The target is the ATP-dependent Clp protease proteolytic subunit from Natranaerobius thermophilus.

Target sequence: MNLIPMVIEQTNRGERSYDIYSRLLKDRIIFIGTGINDDIANSVIAQMLFLESEDPDKDIHLYINSPGGHVHAGLAIYDTMQYIRSDVSTICVGMAASMGAVLLAAGNEGKRFCLPNSRIMLHQPMGGAQGQAADVEIHAREIMKTKERLNQILAHHTGQPVEQISKDTDRDFFMSSEEAQKYGVIDDVLKRPPENS

Starting minibinder sequence: GLPFNVTIDLNVKSEDELKAAMNQFIDRAKETGFSDDTIYDLQVLGDHLIREFRKEGGKDPQKYLMIFLPAGQMVIDAANQ

The predicted pose of the binder on its target:
């Protein structure tokens, strides 16, 4: 049901044909519209590194509608966002949950947005373990280390105390766009301009 | 979820044509039966992109339509979840 037109661009050297996502990458726009796994993370990271190499002083614009996914994949994107010289502006359209919310909050200060009816959700990492008792214990410790790291990342980007993050994310923590702004996940809720100003 | 299908001509050459194309998408969403909240988000998205278009000197309206279509589809996808 999706509309994905072929885009033909006239250039000084003739016509070029693009899919819409390849064309928008040239304008420094990246979309995360799915769950986050290794393939998505590798693609997003490659796009960010390419754009930085093209112009490290221009912003990258990351549109997010994502339920989250694999924590390590999301953290790979996060680390890349913090590493590159380009500022990353994040915009939530629809939903940013779990690692999707972490990436939304990780945009550069003053450049994090969402639409008025966007839903933002934080929760602690989910995991399970099976096997011998020693293996279960090892995996449980790693889940807890990951939880601590994610809480520290969120505290850093939201300005909330880490203890508050831990308390709020003990269960699924849903926020409206305005609540997410107040909490520090985003800087502004986009809105319609006032009548003539 | 509600089935959503719209065909938009990307060959827009002015702000007025850009707005008309965005409104065509939004009107189709209204006709399809998406909620007032979903329609409002599409309108806000459109207004934001018009603002960015104007800030960049009112150049390349096709670029902003090409941003609107996939971002608007993401709004539709979220509404259909």
């Amino acid at each position: 049901m999706n509309l994905i037109p072929m885009v033909i661009e006239q250039t000084n050297r003739g016509e070029r044909s693009y899919d819409i996502y390849s064309r928008l990458l040239k304008d420094r726009i990246i979309f995360i519209g799915t769950g986050i796994n290794d393939d998505i993370a590798n693609s997003v990271i490659a796009q960010m590194l390419f754009l930085e190499s093209e112009d490290p002083d221009k912003d990258i614009h990351l549109y997010i509608n994502s339920p989250g996914g694999h924590v390590h994949a999301g953290l790979a994107i996060y680390d890349t966002m913090q590493y590159i010289r380009s500022d990353v502006s994040t915009i939530c359209v629809g939903m940013a949950a779990s690692m999707g919310a972490v990436l939304l909050a990780a945009g550069n200060e003053g450049k994090r947005f969402c639409l008025p009816n966007s839903r933002i959700m934080l929760h602690q990492p989910m995991g399970g373990a099976q096997g011998q008792a020693a293996d279960v214990e090892i995996h449980a410790r790693e889940i807890m280390k990951t939880k601590e790291r994610l809480n520290q990342i969120l505290a850093h980007h939201t300005g909330q105390p880490v203890e508050q993050i831990s308390k709020d994310t003990d269960r699924d923590f849903f926020m409206s766009s305005e609540e997410a702004q107040k909490y520090g996940v985003i800087d502004d809720v986009l809105k319609r301009p006032p009548e003539n100003s | 979820g509600l089935p959503f299908n719209v065909t938009i001509d990307l060959n827009v050459k002015s702000e007025d044509e850009l707005k008309a194309a965005m409104n065509q998408f939004i009107d189709r969403a209204k006709e399809t039966g998406f909620s007032d909240d979903t329609i409002y988000d599409l309108q806000v998205l459109g207004d934001h992109l018009i603002r960015e278009f104007r800030k960049e000197g009112g150049k390349d309206p096709q670029k902003y339509l090409m941003i609107f279509l996939p971002a608007g589809q993401m709004v539709i996808d979220a509404a259909n979840q």

Every structure and every effect on binding described here is computed rather than measured.

## Candidate 1

Does D41E + I67N + D77H give better predicted affinity than the starting design, our first reference? No, far poorer affinity, so the reference stays.

In the reference, D41 of binder helix 2 hydrogen-bonds to target N117, including its backbone. In helix 3, I67 rests against target I29 and Y63, while D77 only grazes the target. The candidate cannot be placed reliably. A lengthened acid or a polar group on a hydrophobic patch could be responsible, but the replacements cannot be separated.

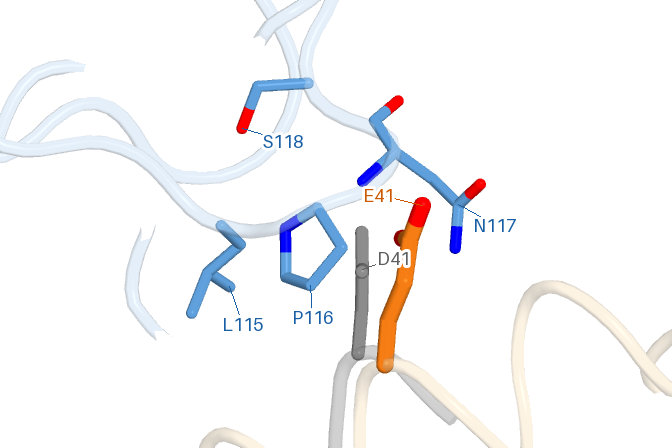
D41E near target L115, P116, N117 and S118, with the candidate laid onto the earlier pose, the old side chain gray, the new one orange and target residues blue. Only one of the repeated predictions is pictured each time, with dashes for its possible hydrogen bonds; a bond that most other predictions lack is treated as absent in the text.

## Candidate 2

Does F4L make the modelled binder–target association less stable? No, stability is about the same, and the reference is kept.

Neither residue at this binder loop position touches the target consistently. Elsewhere, the salt bridge from binder D60 to target R23 disappears, which suggests that it contributes little.

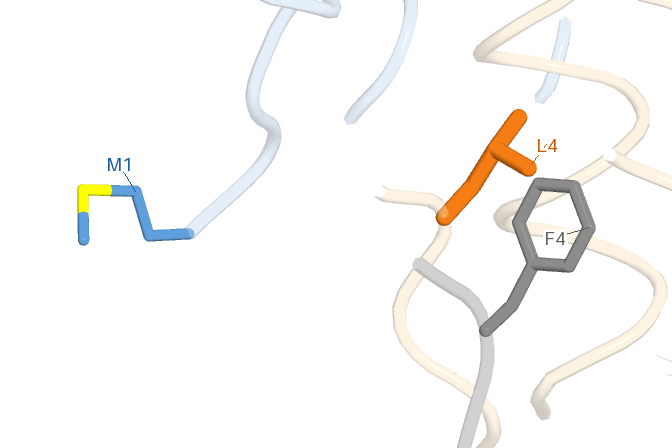
F4L with target M1.

## Candidate 3

Is Q73N positive, negative or null for predicted affinity? Null, most likely, so it is not adopted.

Q73 in binder helix 3 lies against target N2, whereas the shorter asparagine just brushes target I4. The bridge from binder D60 to target R23 again goes without evident cost. Both original contacts appear dispensable.

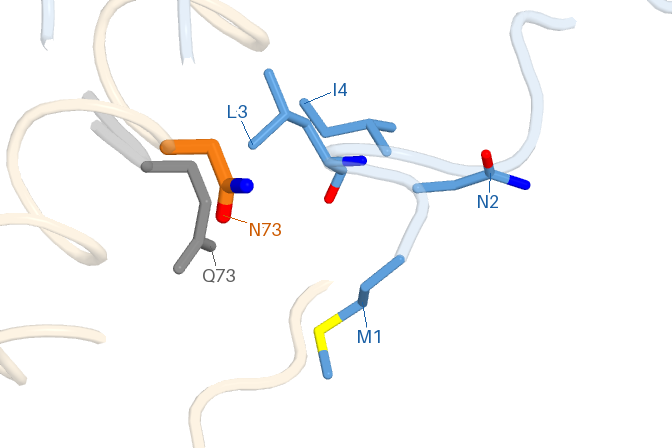
Q73N beside target M1, N2, L3 and I4.

## Candidate 4

Should T7I + L10A + Q73R go into the next round? No, the set is predicted to undermine binding.

In the binder's opening loop, I7 gains a faint touch on target M6 and I8, while A10 loses leucine's faint touch on target V7. In helix 3, R73 gives up the contact with target N2. Such marginal changes do not explain the decline well.

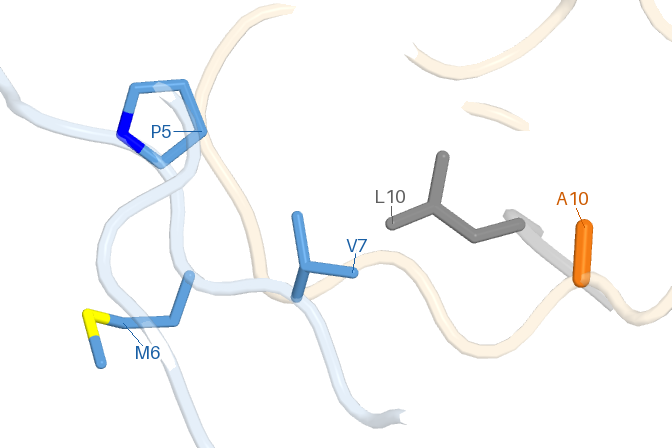
L10A near target P5, M6 and V7.

## Candidate 5

Is L45A expected to make a better or a worse binder? A much worse binder, and it is dropped.

L45 in binder helix 2 sits against target L115. Alanine still reaches that residue, but with only a methyl group. The likely cost is lost hydrophobic bulk, either at the interface or in supporting the binder's own fold. A contact can survive while its value falls.

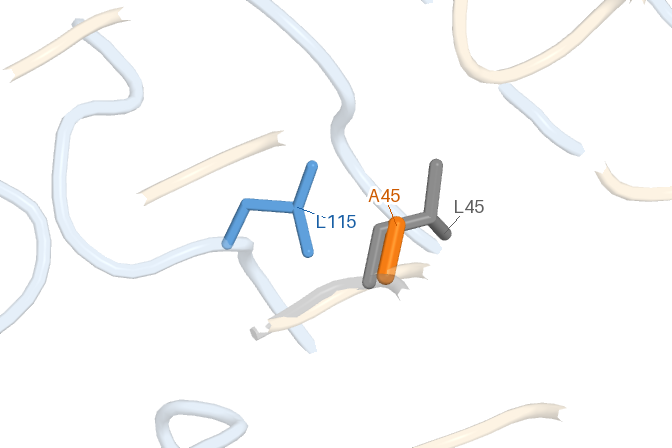
L45A next to target L115.

## Candidate 6

Does G1S + M22Q + T38V give better predicted affinity than the reference has? Yes, better affinity, and this becomes the reference.

The positions lie at the binder's N-terminus, in helix 1 and in helix 2, respectively. None has a lasting target contact before or after. Binder M66 does gain a contact with target L24, so a subtle shift in fold or seating is possible. The effect seems indirect, and no single replacement can be credited.

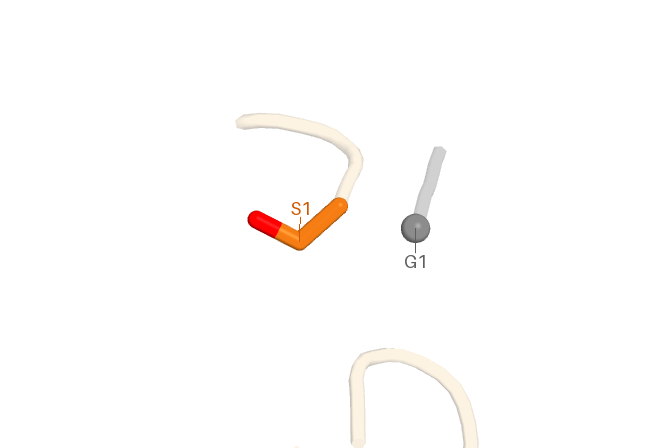
G1S, with no target residue close enough to draw.

## Candidate 7

Does P70I make the modelled association less stable? No, it becomes more stable, and P70I is carried forward in a new reference.

In the preceding reference, P70 of binder helix 3 meets target Y21 and F31. Isoleucine keeps both and adds target I20, while binder I67 now reaches target L24. A branched hydrocarbon plausibly suits this hydrophobic patch, and removing proline restores a backbone NH that may steady the helix. The gain comes despite binder D60 approaching the similarly charged target D27.

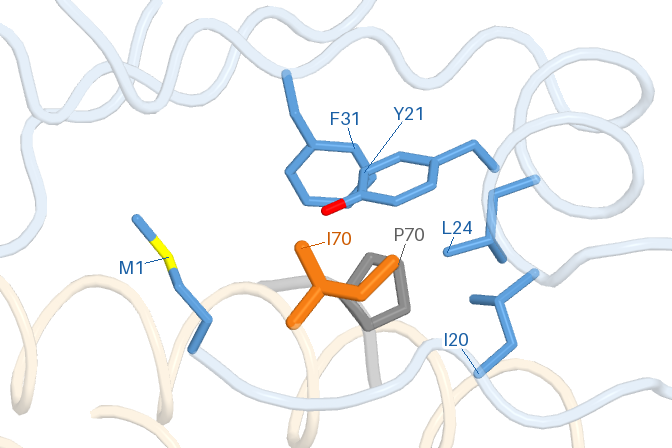
P70I among target M1, I20, Y21, L24 and F31.

## Candidate 8

How does Q43R rate for predicted affinity: positive, negative or null? Null, most likely, so Q43 remains.

Q43 in binder helix 2 hydrogen-bonds to target R192. Arginine still lies against that residue but exchanges the bond for two positive charges close together. The tolerance suggests that this bond is not essential, perhaps because flexible side chains can ease the repulsion.

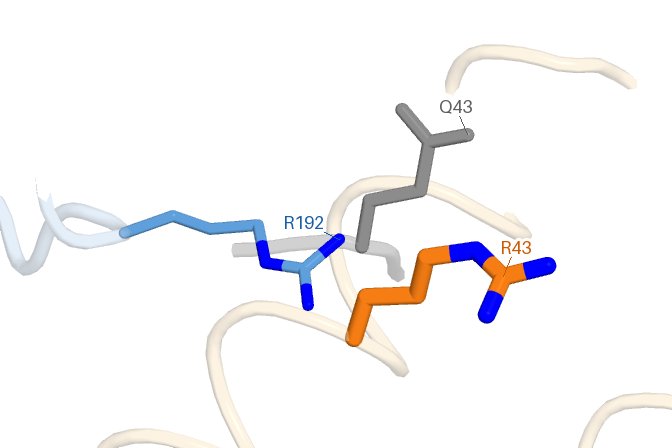
Q43R alongside target R192.

## Candidate 9

Does V44Y + I67L + Q73S belong in the next round? No, it is predicted to undermine binding severely.

V44 in binder helix 2 nestles among target L115, P116, L190, K191 and R192. Tyrosine loses both leucines, and binder Y40 and Q43 lose a contact and a hydrogen bond, respectively, with target R192. In helix 3, L67 trades target L24 for F31, and S73 hardly reaches the target. An oversized ring displacing helix 2 is a reasonable inference, though not tested alone.

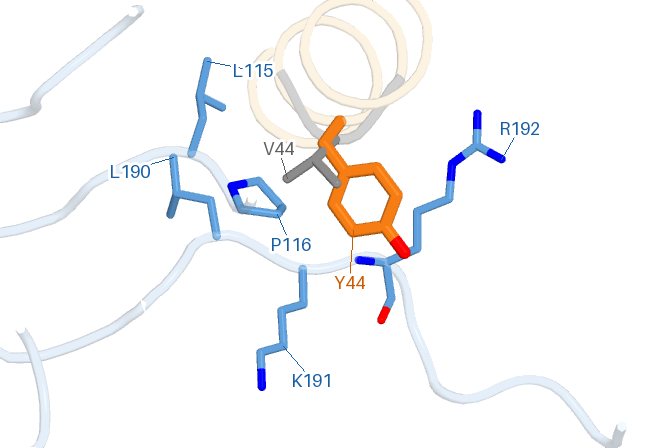
V44Y amid target L115, P116, L190, K191 and R192.

## Candidate 10

Would I70V be expected to make a better or a worse binder? Neither; it stays comparable, and the reference keeps I70.

Valine is one carbon smaller yet still meets target I20, Y21 and F31. This patch seems content with either branched hydrophobic residue on binder helix 3.

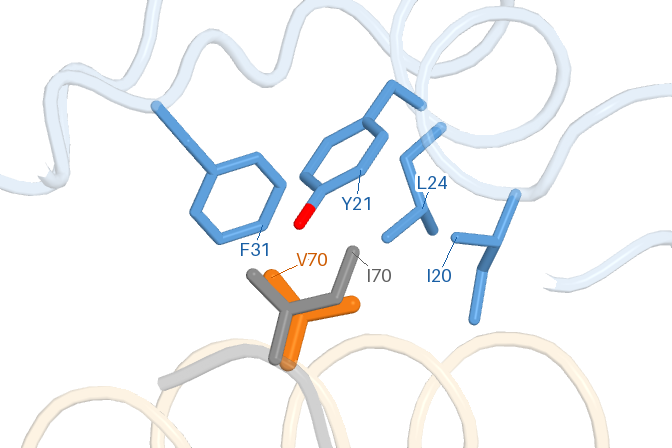
I70V facing target I20, Y21, L24 and F31.

## Candidate 11

Does D41F + D60K + I70E improve on the reference's predicted affinity? No, affinity is far poorer, and the set is discarded.

No dependable binding arrangement emerges, so only the old contacts can guide us. Phenylalanine cannot make the side-chain hydrogen bonds of binder D41 to target N117. Lysine reverses the loop charge that pairs with target R23. Glutamate brings a charge to the position facing target I20, Y21 and F31. Any of these might contribute.

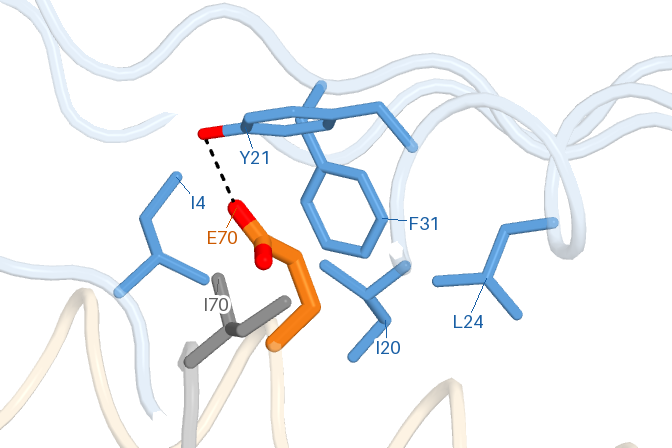
I70E with target I4, I20, Y21, L24 and F31.

## Candidate 12

Does D47A + D60E + K63R make the computed association less stable? Yes, it becomes less stable, so the reference stands.

In binder helix 2, A47 forfeits the salt bridge to target R192, and nearby R51 loses its hydrogen bond to the backbone of target K191. In the binder loop, E60 stops pairing with target R23 but remains near the acidic target D27. R63 in helix 3 gains a salt bridge to that same D27. The losses apparently outweigh this gain, perhaps chiefly those around target R192.

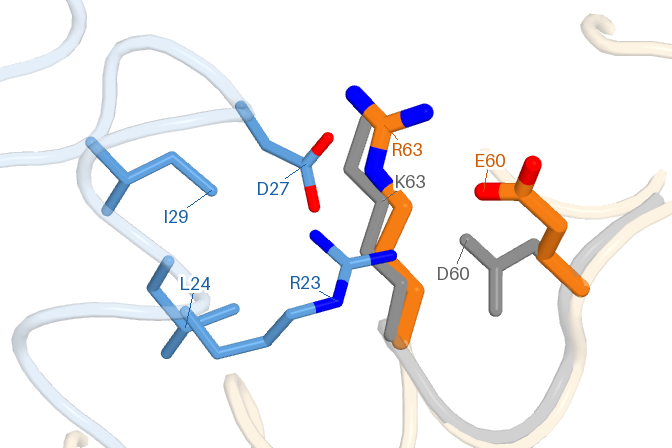
K63R and D60E near target R23, L24, D27 and I29.

## Candidate 13

Would Q43N + L45W + K63Q be positive, negative or null for predicted affinity? Strongly negative, most likely, and it is set aside.

Binder N43 no longer hydrogen-bonds to target R192, and Q63 stays against target D27 without lysine's complementary charge. W45 keeps target L115 and adds Y63 and L190. The binder's opening loop even gains backbone hydrogen bonds to target M6 and I8. More contacts need not mean a better fit: tryptophan may crowd the site, although the lost charge could also matter.

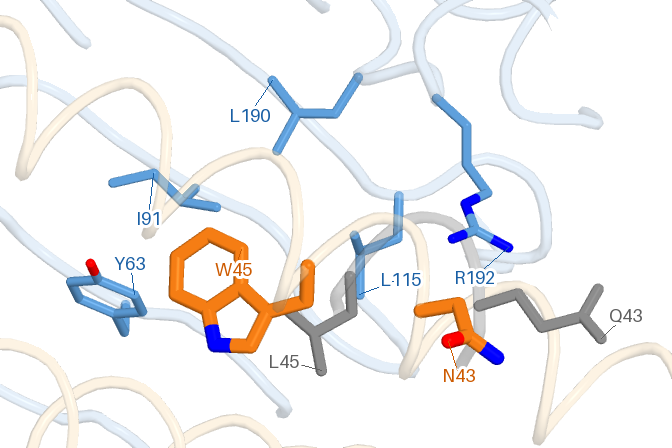
L45W and Q43N with target Y63, I91, L115, L190 and R192.

## Candidate 14

Should F4L + K63Q + D77H advance to the next round? No, it is predicted to weaken binding greatly.

Binder L4 stays clear of the target, H77 only skims target G33 and N65, and Q63 remains against target D27. Binder Q62 gains a hydrogen bond to target R23. These contacts leave the large drop unexplained. F4L alone was neutral earlier, pointing toward the charge changes in helix 3, but both K63Q and D77H have appeared only in combinations.

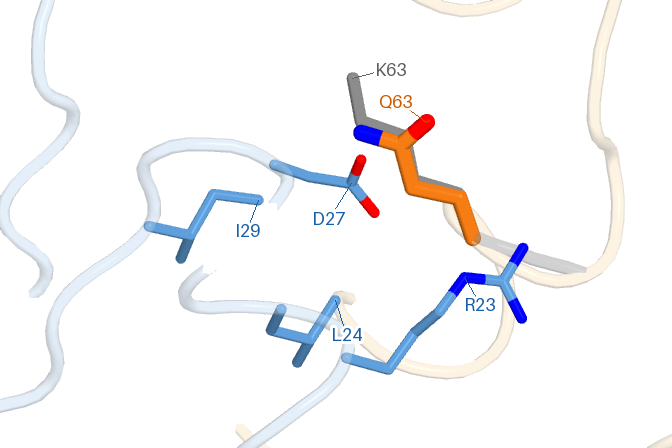
K63Q near target R23, L24, D27 and I29, with the old binder laid onto the new pose.

## Candidate 15

Does D41Y yield a better or a worse binder in the predictions? A much worse binder, so D41 is retained.

Tyrosine lies against target N117 and S118, but both hydrogen bonds to N117 vanish, along with the contact with target L115. Binder D37 also loses its packing against target N117, and binder M74 no longer meets target V93. This single replacement suggests that the target loop needs a short, precisely placed acceptor. That would also fit the poor results of the candidates carrying glutamate or phenylalanine here.

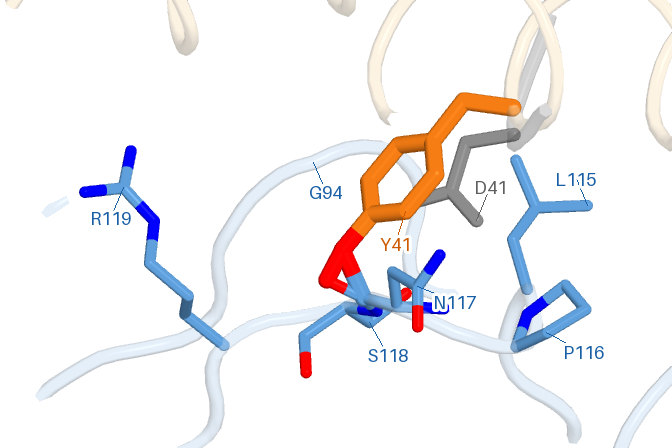
D41Y beside target G94, L115, P116, N117, S118 and R119.

## Candidate 16

Is predicted affinity better with L10V + K63R + M66Q than with the reference? No, it is poorer, and nothing is carried forward.

M66 in binder helix 3 spans target V7, I20, R23 and L24, of which glutamine keeps only I20. Binder V10 lets go of target V7, and binder I67 loses target Y63. R63 again bridges to target D27, but the thinner hydrophobic packing probably costs more than that bridge returns.

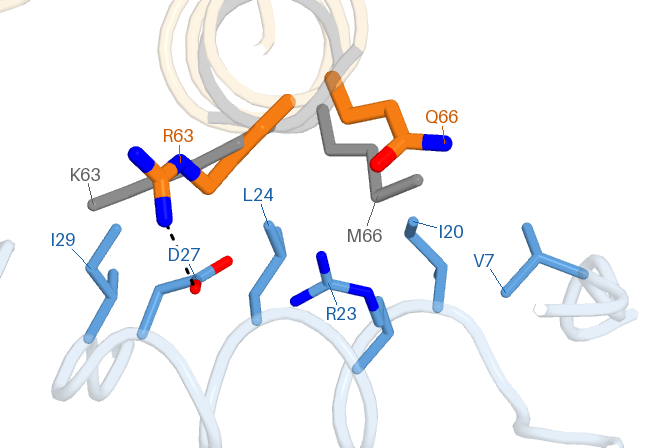
M66Q and K63R among target V7, I20, R23, L24, D27 and I29.

## Candidate 17

Does R51I leave the modelled association less stable? Yes, far less stable, so the reference keeps R51.

From binder helix 2, arginine reaches out to hydrogen-bond with the backbone of target K191. Isoleucine has neither the length nor a side-chain donor, and the candidate finds no convincing placement. The bond may anchor this end of the helix, though an effect on the binder's fold is also possible.

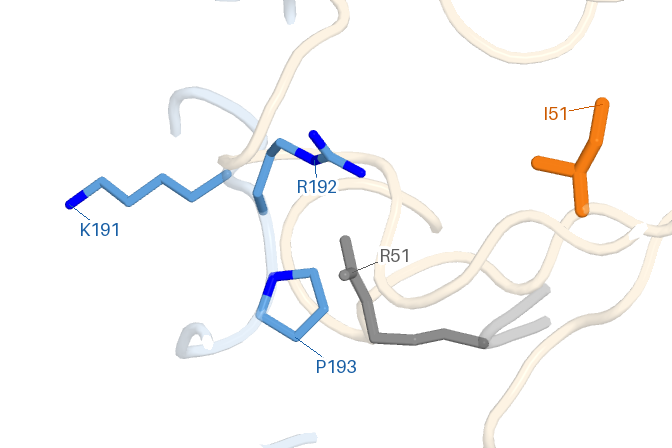
R51I near target K191, R192 and P193, with the candidate laid onto the earlier pose.

## Candidate 18

Is L10N + V44F + D47Q positive, negative or null for predicted affinity? Strongly negative, most likely, leaving the reference unchanged.

Binder N10 loses target V7. F44, like tyrosine before it, loses target L115 and L190, and Q47 reduces the salt bridge with target R192 to a glancing touch. Binder Y40 and Q43 are again dislodged from their earlier interactions. The repeated pattern suggests that an aromatic ring at position 44 disturbs helix 2, though the other replacements may share the blame.

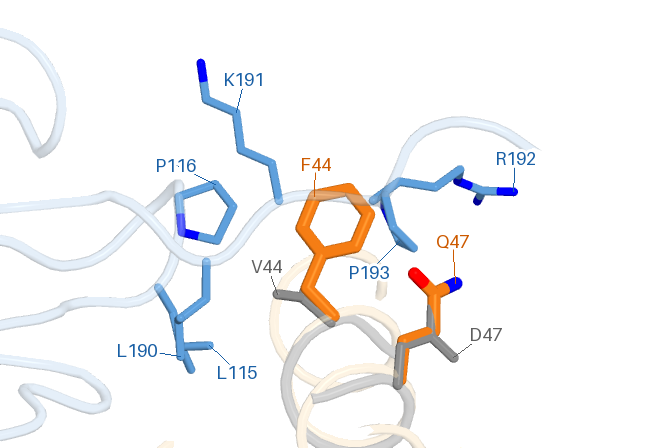
V44F and D47Q with target L115, P116, L190, K191, R192 and P193.

## What the target favors

The best design is candidate 7, carrying G1S + M22Q + T38V + P70I. Its modelled interface is confident, and it is predicted to bind far better than the starting design.

Final sequence: SLPFNVTIDLNVKSEDELKAAQNQFIDRAKETGFSDDVIYDLQVLGDHLIREFRKEGGKDPQKYLMIFLIAGQMVIDAANQ

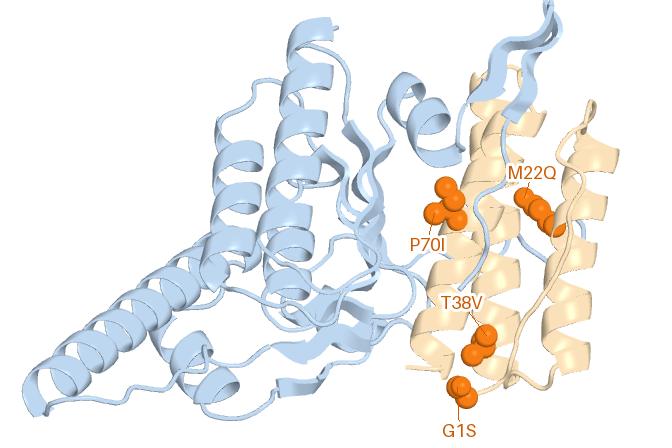
The final complex, with the target pale blue, the binder pale orange and side chains that differ from the start shown as orange spheres.

On binder helix 2, the predictions favor aspartate at 41 for hydrogen bonds to target N117, leucine at 45 against target L115, and arginine at 51 for the backbone of target K191. Single replacements support all three. Combined replacements more tentatively favor a compact valine at 44 and an acid at 47 facing target R192.

On helix 3, they favor isoleucine or valine at 70 against target I20, Y21 and F31. Less directly, they support hydrophobic M66 and I67 around target L24, and keeping K63 near target D27. Binder M74, which touches target Y63, N65 and V93, is untested. Binder positions 4, 43 and 73 each tolerate a replacement.

The predictions argue against proline at binder position 70, aromatic rings at 41 or 44, much smaller or larger residues at 45, and polar groups on the hydrophobic face of helix 3. They favor preserving the close fit of both helices over adding contacts at its expense.